# Fitting a Minibinder to a SpoVG Family Protein

We begin with a helical minibinder of 94 residues, which lays its third helix across its target, a septation protein of the SpoVG family from Ruminococcus. Nothing here is measured in a lab: structures and outcomes alike are computed.

The starting design: SRMRAVRQVYGFFLGFVAQYAGDPYFGALAERKFREYEPFFNEIANAYLNGEADDEGETEEEIEEELYFELFALFIVFKNDYLDSAEALAAALQ

The target: MKISNIQLRIKRYRKGSNIKAIVSVVIDDSFIINDIQLIKIADKYHLKFPATRVAEKIGQESIVPINNKIRQTITKAVIDSYTDIMKEDH

The two are predicted to dock like this:
């Protein structure tokens, strides 16, 4: 699986917000997934994938990796991009 | 209200755990994962309910929406952590 064109918009919610960025990624040069949230909890990073209002009402994401290996692959790529950007800003 | 957002998302946690309540392995795992995330839920909820999260220029509606998004993001993280752990448990039980 190819992951490319990782774009991040750094979000400044209130002090102490767990949501650090809004992320877009391209999968296999074929699909873009917008509105992924990069979340930091207890010094560990996670992704929340997009949810429509219908999916949200039942506690679900609308587009989501179907296994942990794929989830971690995308998560690592996003984290690497995020830390590179934050390192450049300091 | 802010308490409405708290109740709504706490309901998602409880409803998710309840799906497994009759299972001695997966139900126990769901309860353990819920206890692991509950302190983070309470920390976020209390910060908003106590007014510590208030920001200059935000309406009450905007603050309530932020609270909902923060708590819902936590719920998704909790759910994914449970599902990963449950997959590992299922493999171990064969």
């Amino acid at each position: 699986m190819k992951i490319s064109n990782i774009q991040l918009r750094i979000k400044r919610y209130r002090k102490g917000s767990n949501i650090k960025a809004i992320v877009s990624v391209v999968i296999d040069d074929s699909f873009i997934i917008n509105d992924i949230q990069l979340i930091k909890i207890a010094d560990k990073y996670h992704l929340k994938f997009p949810a429509t209002r219908v999916a949200e009402k039942i506690g679900q994401e609308s587009i989501v990796p179907i296994n942990n290996k794929i989830r971690q692959t995308i998560t690592k790529a996003v984290i690497d991009s995020y830390t590179d950007i934050m390192k450049e800003d300091h | 209200s802010r308490m409405r957002a708290v109740r709504q998302v706490y309901g998602f946690f409880l409803g998710f755990v309840a799906q497994y309540a009759g299972d001695p392995y997966f139900g126990a795992l769901a309860e353990r994962k819920f206890r692991e995330y509950e302190p983070f839920f309470n920390e976020i909820a209390n910060a908003y309910l106590n007014g510590e999260a208030d920001d200059e220029g935000e309406t009450e509606e905007e603050i309530e929406e932020e609270l909902y998004f923060e708590l819902f993001a936590l719920f998704i993280v909790f759910k994914n952590d449970y599902l990963d752990s449950a997959e590992a448990l299922a493999a171990a039980l064969q």

In the middle of helix 3, binder A73, L74 and V77 cover a patch of target strands formed by I39, I41 and H46. Beside them, binder F72 and I76 lean on target K48. The early part of the helix meets target S17, I19 and E56, and the far end reaches target N68 and R71. Off to the side, binder Y48 and A53 touch R14 in a target loop.

We compare each mutant with the incumbent, the best design so far, from which it is made.

## The middle of helix 3

Take A73D, at a binder alanine that rests on target I39. This mutation is a predicted loss for binding, and we keep the starting design. The aspartate still touches I39 and forms a salt bridge with target K48, but binder F40 loses target I41 and binder Y48 loses target R14. Probably a charge beside a hydrophobic patch costs more than the salt bridge repays.

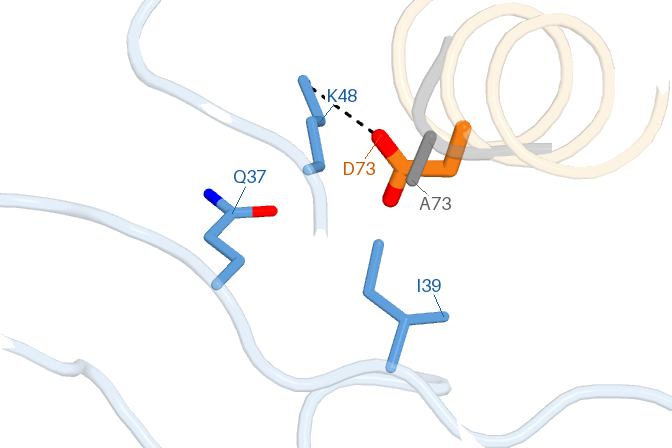
A73D beside target Q37, I39 and K48, with the old side chain in gray, the new one in orange and target residues in blue. The close-ups each come from a single predicted structure, whose polar contacts are dashed; only those that persist from model to model count as bonds in the text.

Now I76E, where the binder's isoleucine lies against target K48 and E61. With I76E installed, we expect a far inferior binder, so the isoleucine stays. The mutant cannot be placed reliably on the target, which leaves no new contacts to inspect. A plausible reading is that glutamate removes nonpolar surface while bringing a negative charge up to E61.

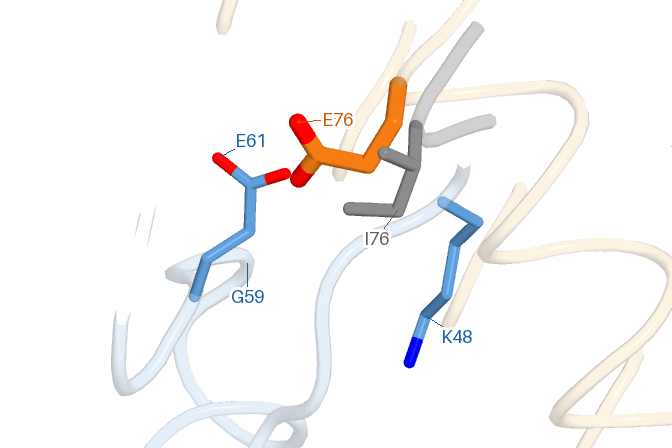
I76E with target K48, G59 and E61.

V77A shortens a binder valine that touches target I39, I41 and H46. Its computed consequence for complex formation is a gain, and this mutant becomes the incumbent. The alanine keeps only H46, yet elsewhere binder F12, F69 and A73 pick up target I58, Y13 and I19, respectively. Some contacts go, including hydrogen bonds from binder K79 and N80. The smaller side chain may let the whole helix settle into a better fit.

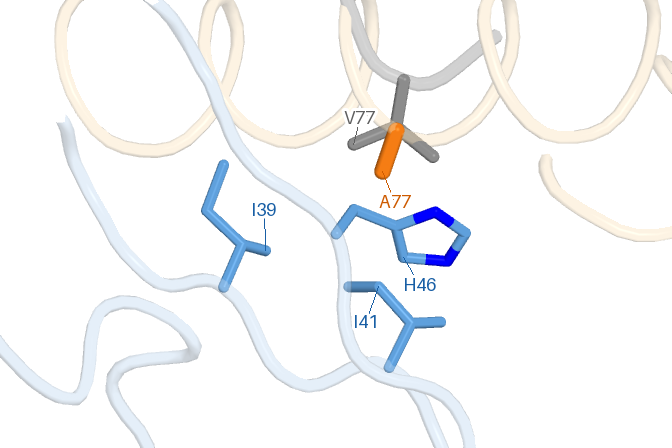
V77A with target I39, I41 and H46.

## Helix 2

Y48E replaces a binder tyrosine that lies against target R14. This mutant is predicted to bind about as tightly as the incumbent, and we do not carry it forward. You might anticipate a salt bridge, but the glutamate finds no lasting partner on the target. Apparently the tyrosine's contact is worth little here.

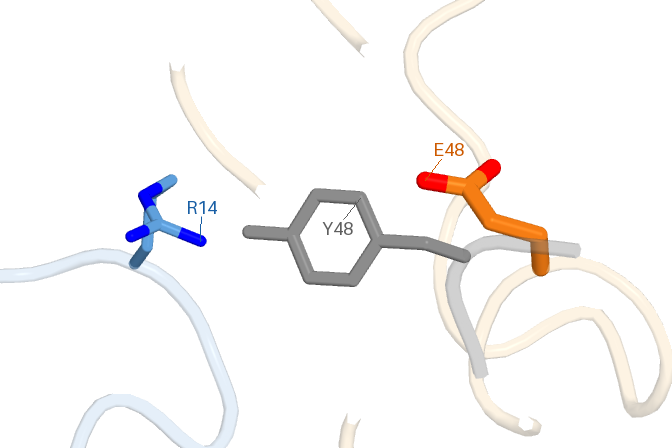
Y48E with target R14.

K33R changes a binder lysine with no persistent target contact. The variant is expected to leave the binder about as able to bind as before, and the incumbent stands. Arginine makes no lasting contact either, which probably explains the result. Binder F69 loses target Y13, I19 and Q37 at no evident cost.

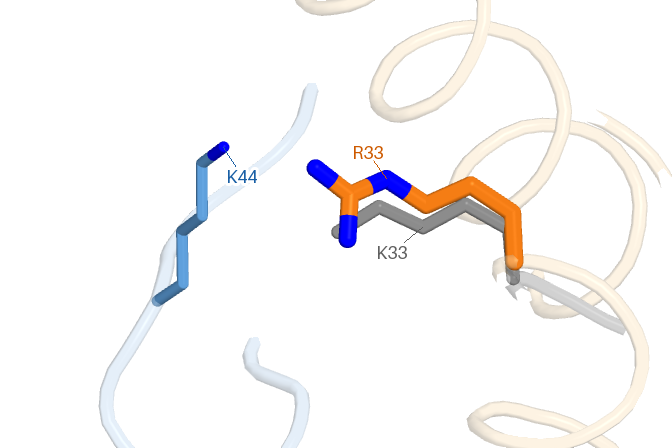
K33R with target K44.

## Along helix 3

With K79V, we remove a binder lysine that forms a salt bridge to target E61. The variant shows essentially unchanged binding in the prediction, so we retain K79. Valine does not engage the target, while binder D84 gains a salt bridge to target K44. Either the original pair matters little or the new one compensates.

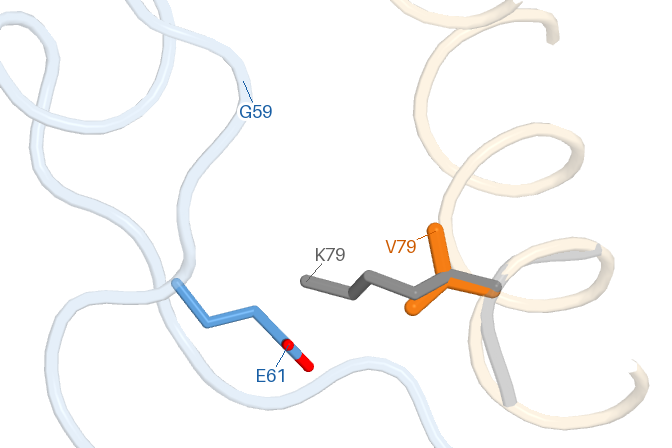
K79V with target G59 and E61.

A73R puts a long, positive side chain where the binder's alanine now touches target I19 and I39. It is a modelled loss for binding, and we set it aside. Arginine keeps both contacts and adds a hydrogen bond to target N18, but binder F40 shifts from target I41 to A42, and binder Y48 comes off target R14. Both charges have now fared worse here, which suggests that the site prefers something small and nonpolar.

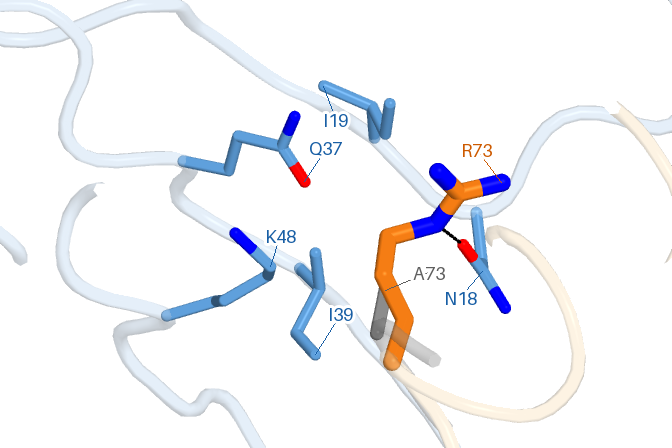
A73R with target N18, I19, Q37, I39 and K48.

Farther along, L83N alters a binder leucine whose backbone hydrogen-bonds to target N68. With L83N installed, we predict a roughly equivalent binder, and the incumbent remains. The bond survives, as a backbone interaction can when the side chain changes. Binder K79 gains a hydrogen bond to the backbone of target G59, and binder F69 sheds contacts, with no clear net effect.

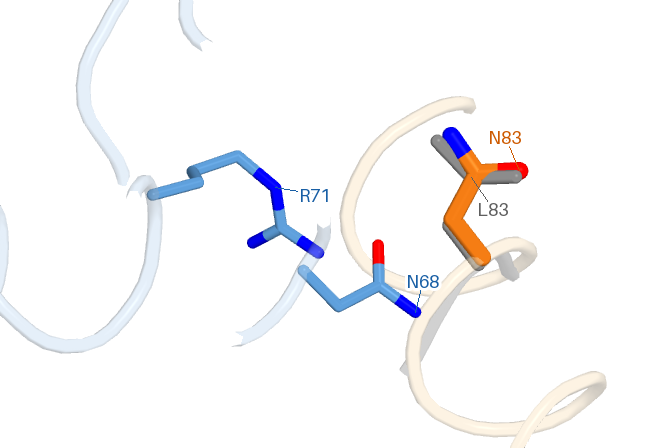
L83N with target N68 and R71.

## The loop and the ends of helix 3

A53Q sits in the binder loop before helix 3, where alanine touches target R14. For complex formation, the computed consequence is no real difference, so we stay with alanine. Glutamine keeps the contact and adds a hydrogen bond to R14. Perhaps that bond only repays the cost of taking a flexible, polar side chain away from water.

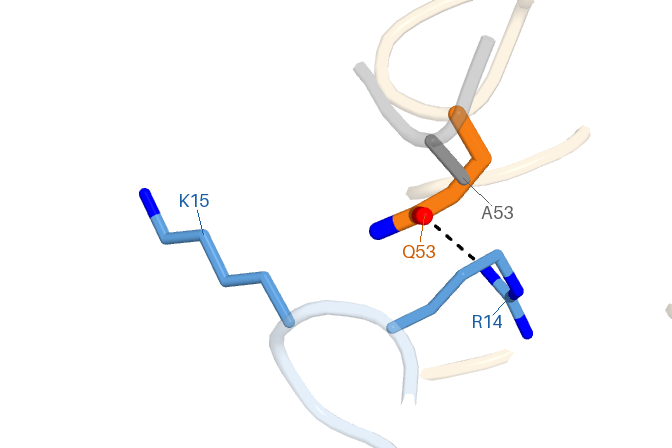
A53Q with target R14 and K15.

L83A returns us to the binder leucine whose backbone bonds to target N68. As for this mutant, it is modelled to hold the target much as the incumbent does, and we do not adopt it. The backbone bond again persists, while binder K79 trades its salt bridge with target E61 for a hydrogen bond to the backbone of target G59. Since leucine, asparagine and alanine all serve, the side chain at 83 seems to matter little.

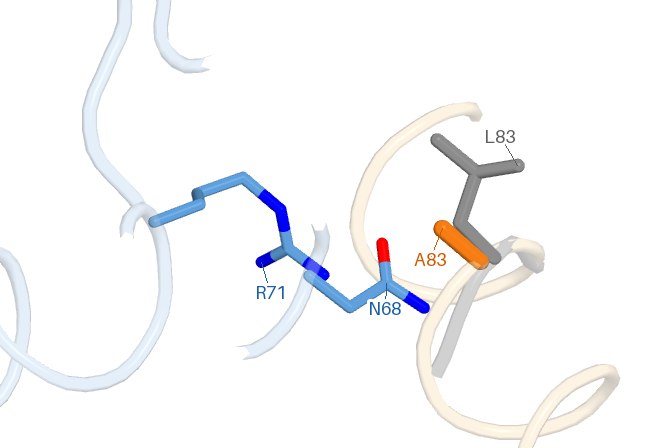
L83A with target N68 and R71.

D55E/Y68F makes two mutations at once. Binder D55, in the loop, has no stable target contact, while binder Y68, on helix 3, rests on target E56 and hydrogen-bonds to its backbone. The variant is predicted to leave the binder better able to bind, and it becomes the incumbent. The longer E55 reaches target R14, lying against it and forming a salt bridge. F68 stays on E56 without the hydrogen bond. The new charge pair is a tempting explanation, but neither mutation is tested alone, so we cannot assign the credit.

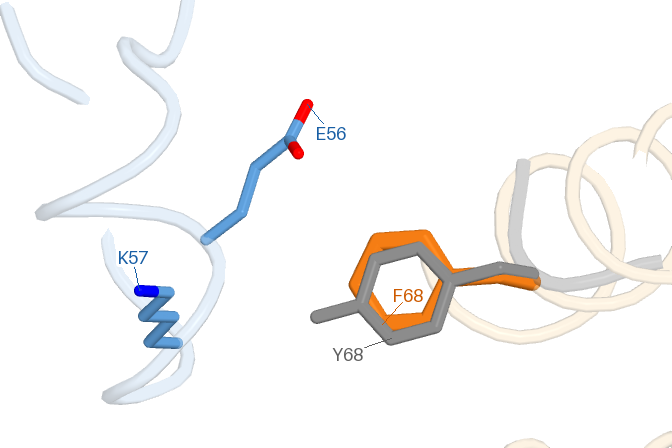
Y68F, from D55E/Y68F, with target E56 and K57.

## Around target H46, K48 and R14

Consider E55A/I76N. Binder E55 pairs with target R14, and binder I76 lies against target K48 and E61. The variant shows reduced predicted binding, and we keep neither mutation. A55 only grazes R14, N76 still touches both of its partners, and binder K33 comes near the like charge of target K44. The lost salt bridge could be responsible, as could the polar residue at 76; this pair does not separate them.

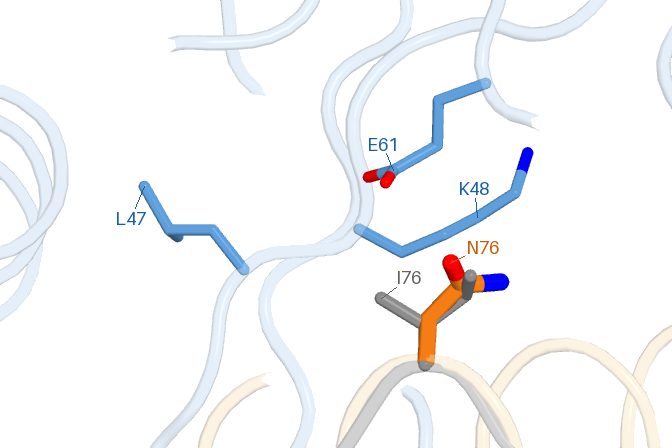
I76N, from E55A/I76N, with target L47, K48 and E61.

A77G removes the methyl group with which the binder touches target H46. It is computed to be about binding-neutral, and A77 stays. Glycine merely brushes target I41 and H46, and binder A53, E55 and E58 each lose a contact with target R14. Taken with V77A, this suggests that avoiding bulk at 77 matters more than the contact made there.

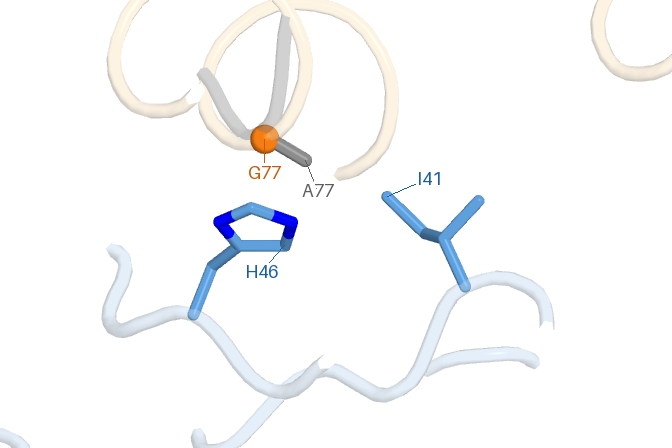
A77G with target I41 and H46.

N80E changes a binder asparagine that hydrogen-bonds to the backbone of target L47 and leans on target R71. With N80E installed, the prediction is an inferior binder, so we keep asparagine. Glutamate gains a hydrogen bond to target H46 and a salt bridge with R71, but the L47 bond is gone. So are the links from binder K79, L83 and E87 to target E61, N68 and Q72, respectively, although other hydrogen bonds appear. The longer, charged side chain may rearrange this polar network for the worse.

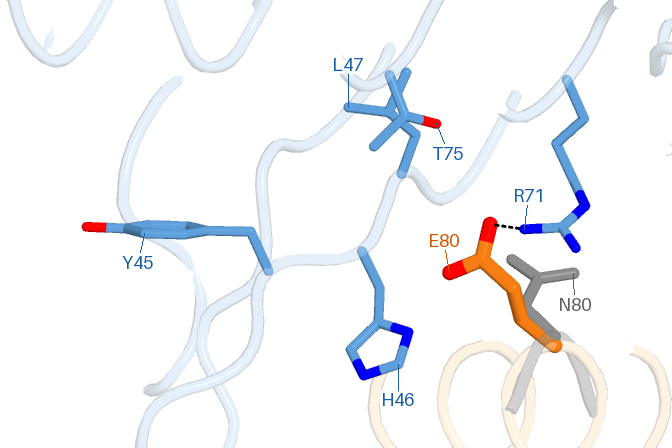
N80E with target Y45, H46, L47, R71 and T75.

E66A, early in helix 3, removes a binder glutamate that forms a salt bridge with target R14. The modelled consequence for complex formation is a gain, and we have a new incumbent. Alanine now sits against R14, and binder E55 gains a hydrogen bond to the backbone of target K15. With binder E55 and E58 already near R14, another acid may have been surplus. Alanine also favors a helix, which could help.

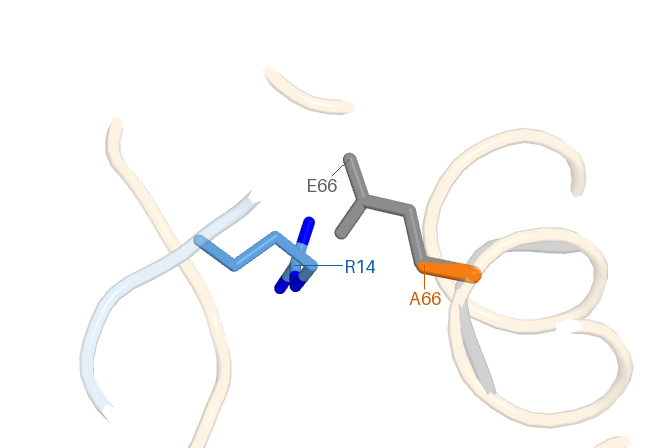
E66A with target R14.

## Facing the target's strands

D81E lengthens a binder aspartate that forms a salt bridge with target K44. As for binding, we expect it to be about as tight as the incumbent's, and D81 stays. Glutamate preserves the bridge and also lies against target K44 and H46. Either acid seems able to supply the charge pair, with little benefit from the added contact.

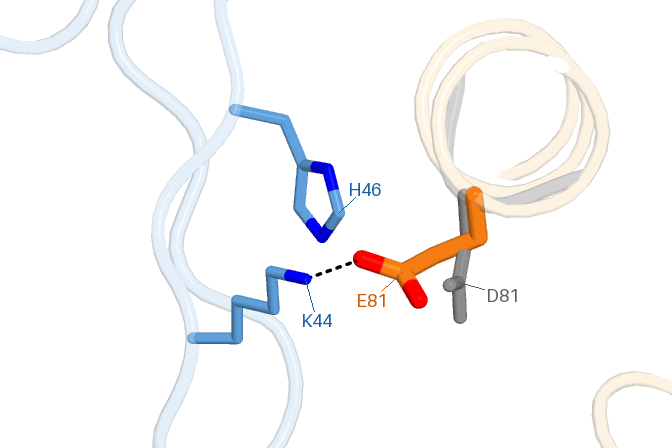
D81E with target K44 and H46.

A73Q brings an uncharged, polar side chain to the binder position that touches target I19 and I39. This variant is predicted to leave the binder far less able to bind, and the incumbent holds. Glutamine keeps I39 and hydrogen-bonds to target Q37, but it no longer touches I19. Binder E70 loses target S17, and binder F40 loses target I41. Charge alone therefore cannot explain position 73. More likely, a larger polar group fits poorly and displaces its neighbors.

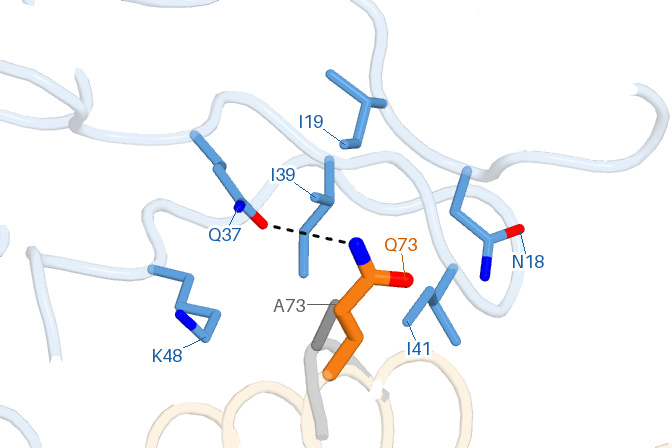
A73Q with target N18, I19, Q37, I39, I41 and K48.

## What the target surface asks of a binder

The best design overall carries D55E/E66A/Y68F/V77A. It is predicted to bind far better than the start, and its interface is modelled with confidence.

Its sequence: SRMRAVRQVYGFFLGFVAQYAGDPYFGALAERKFREYEPFFNEIANAYLNGEADEEGETEEEIEEALFFELFALFIAFKNDYLDSAEALAAALQ

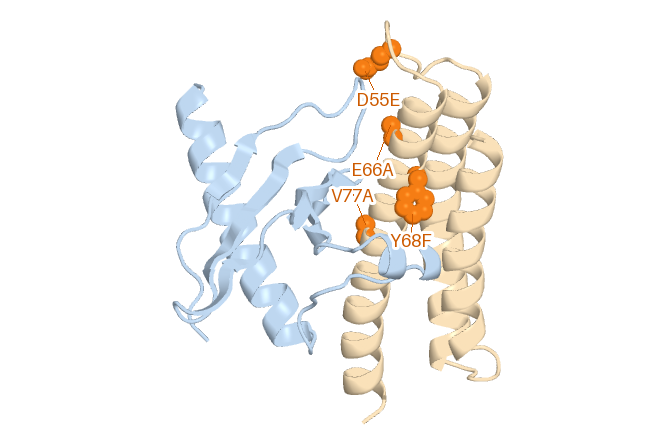
The whole final complex, with the target in pale blue, the binder in pale orange and the side chains of D55E/E66A/Y68F/V77A as orange spheres.

The predictions favor a helix with small side chains facing the target's strands. At binder 73, over target I19 and I39, alanine beats aspartate, arginine and glutamine. At binder 77, beside target H46, alanine beats valine, and glycine does about as well as alanine.

Around that center, the favored design uses larger nonpolar residues. Keep isoleucine at binder 76, against target K48 and E61, and above all avoid glutamate there. Binder F12, F40, F72, L74 and F75 also line the interface, though no mutant tests them.

Near target R14, the predictions favor alanine at binder 66, with acids in the neighboring loop; binder E55 is supported only together with F68. At the far end, they prefer asparagine to glutamate at binder 80, where it bonds to the target's backbone. Binder positions 33, 48, 53, 79, 81 and 83 tolerate the substitutions tried.

Be wary of choosing a residue just because it adds a salt bridge or hydrogen bond. A73D, A73R, A73Q and N80E each make one, and each is predicted to bind worse. On this surface, the fit of the whole helix appears to count for more.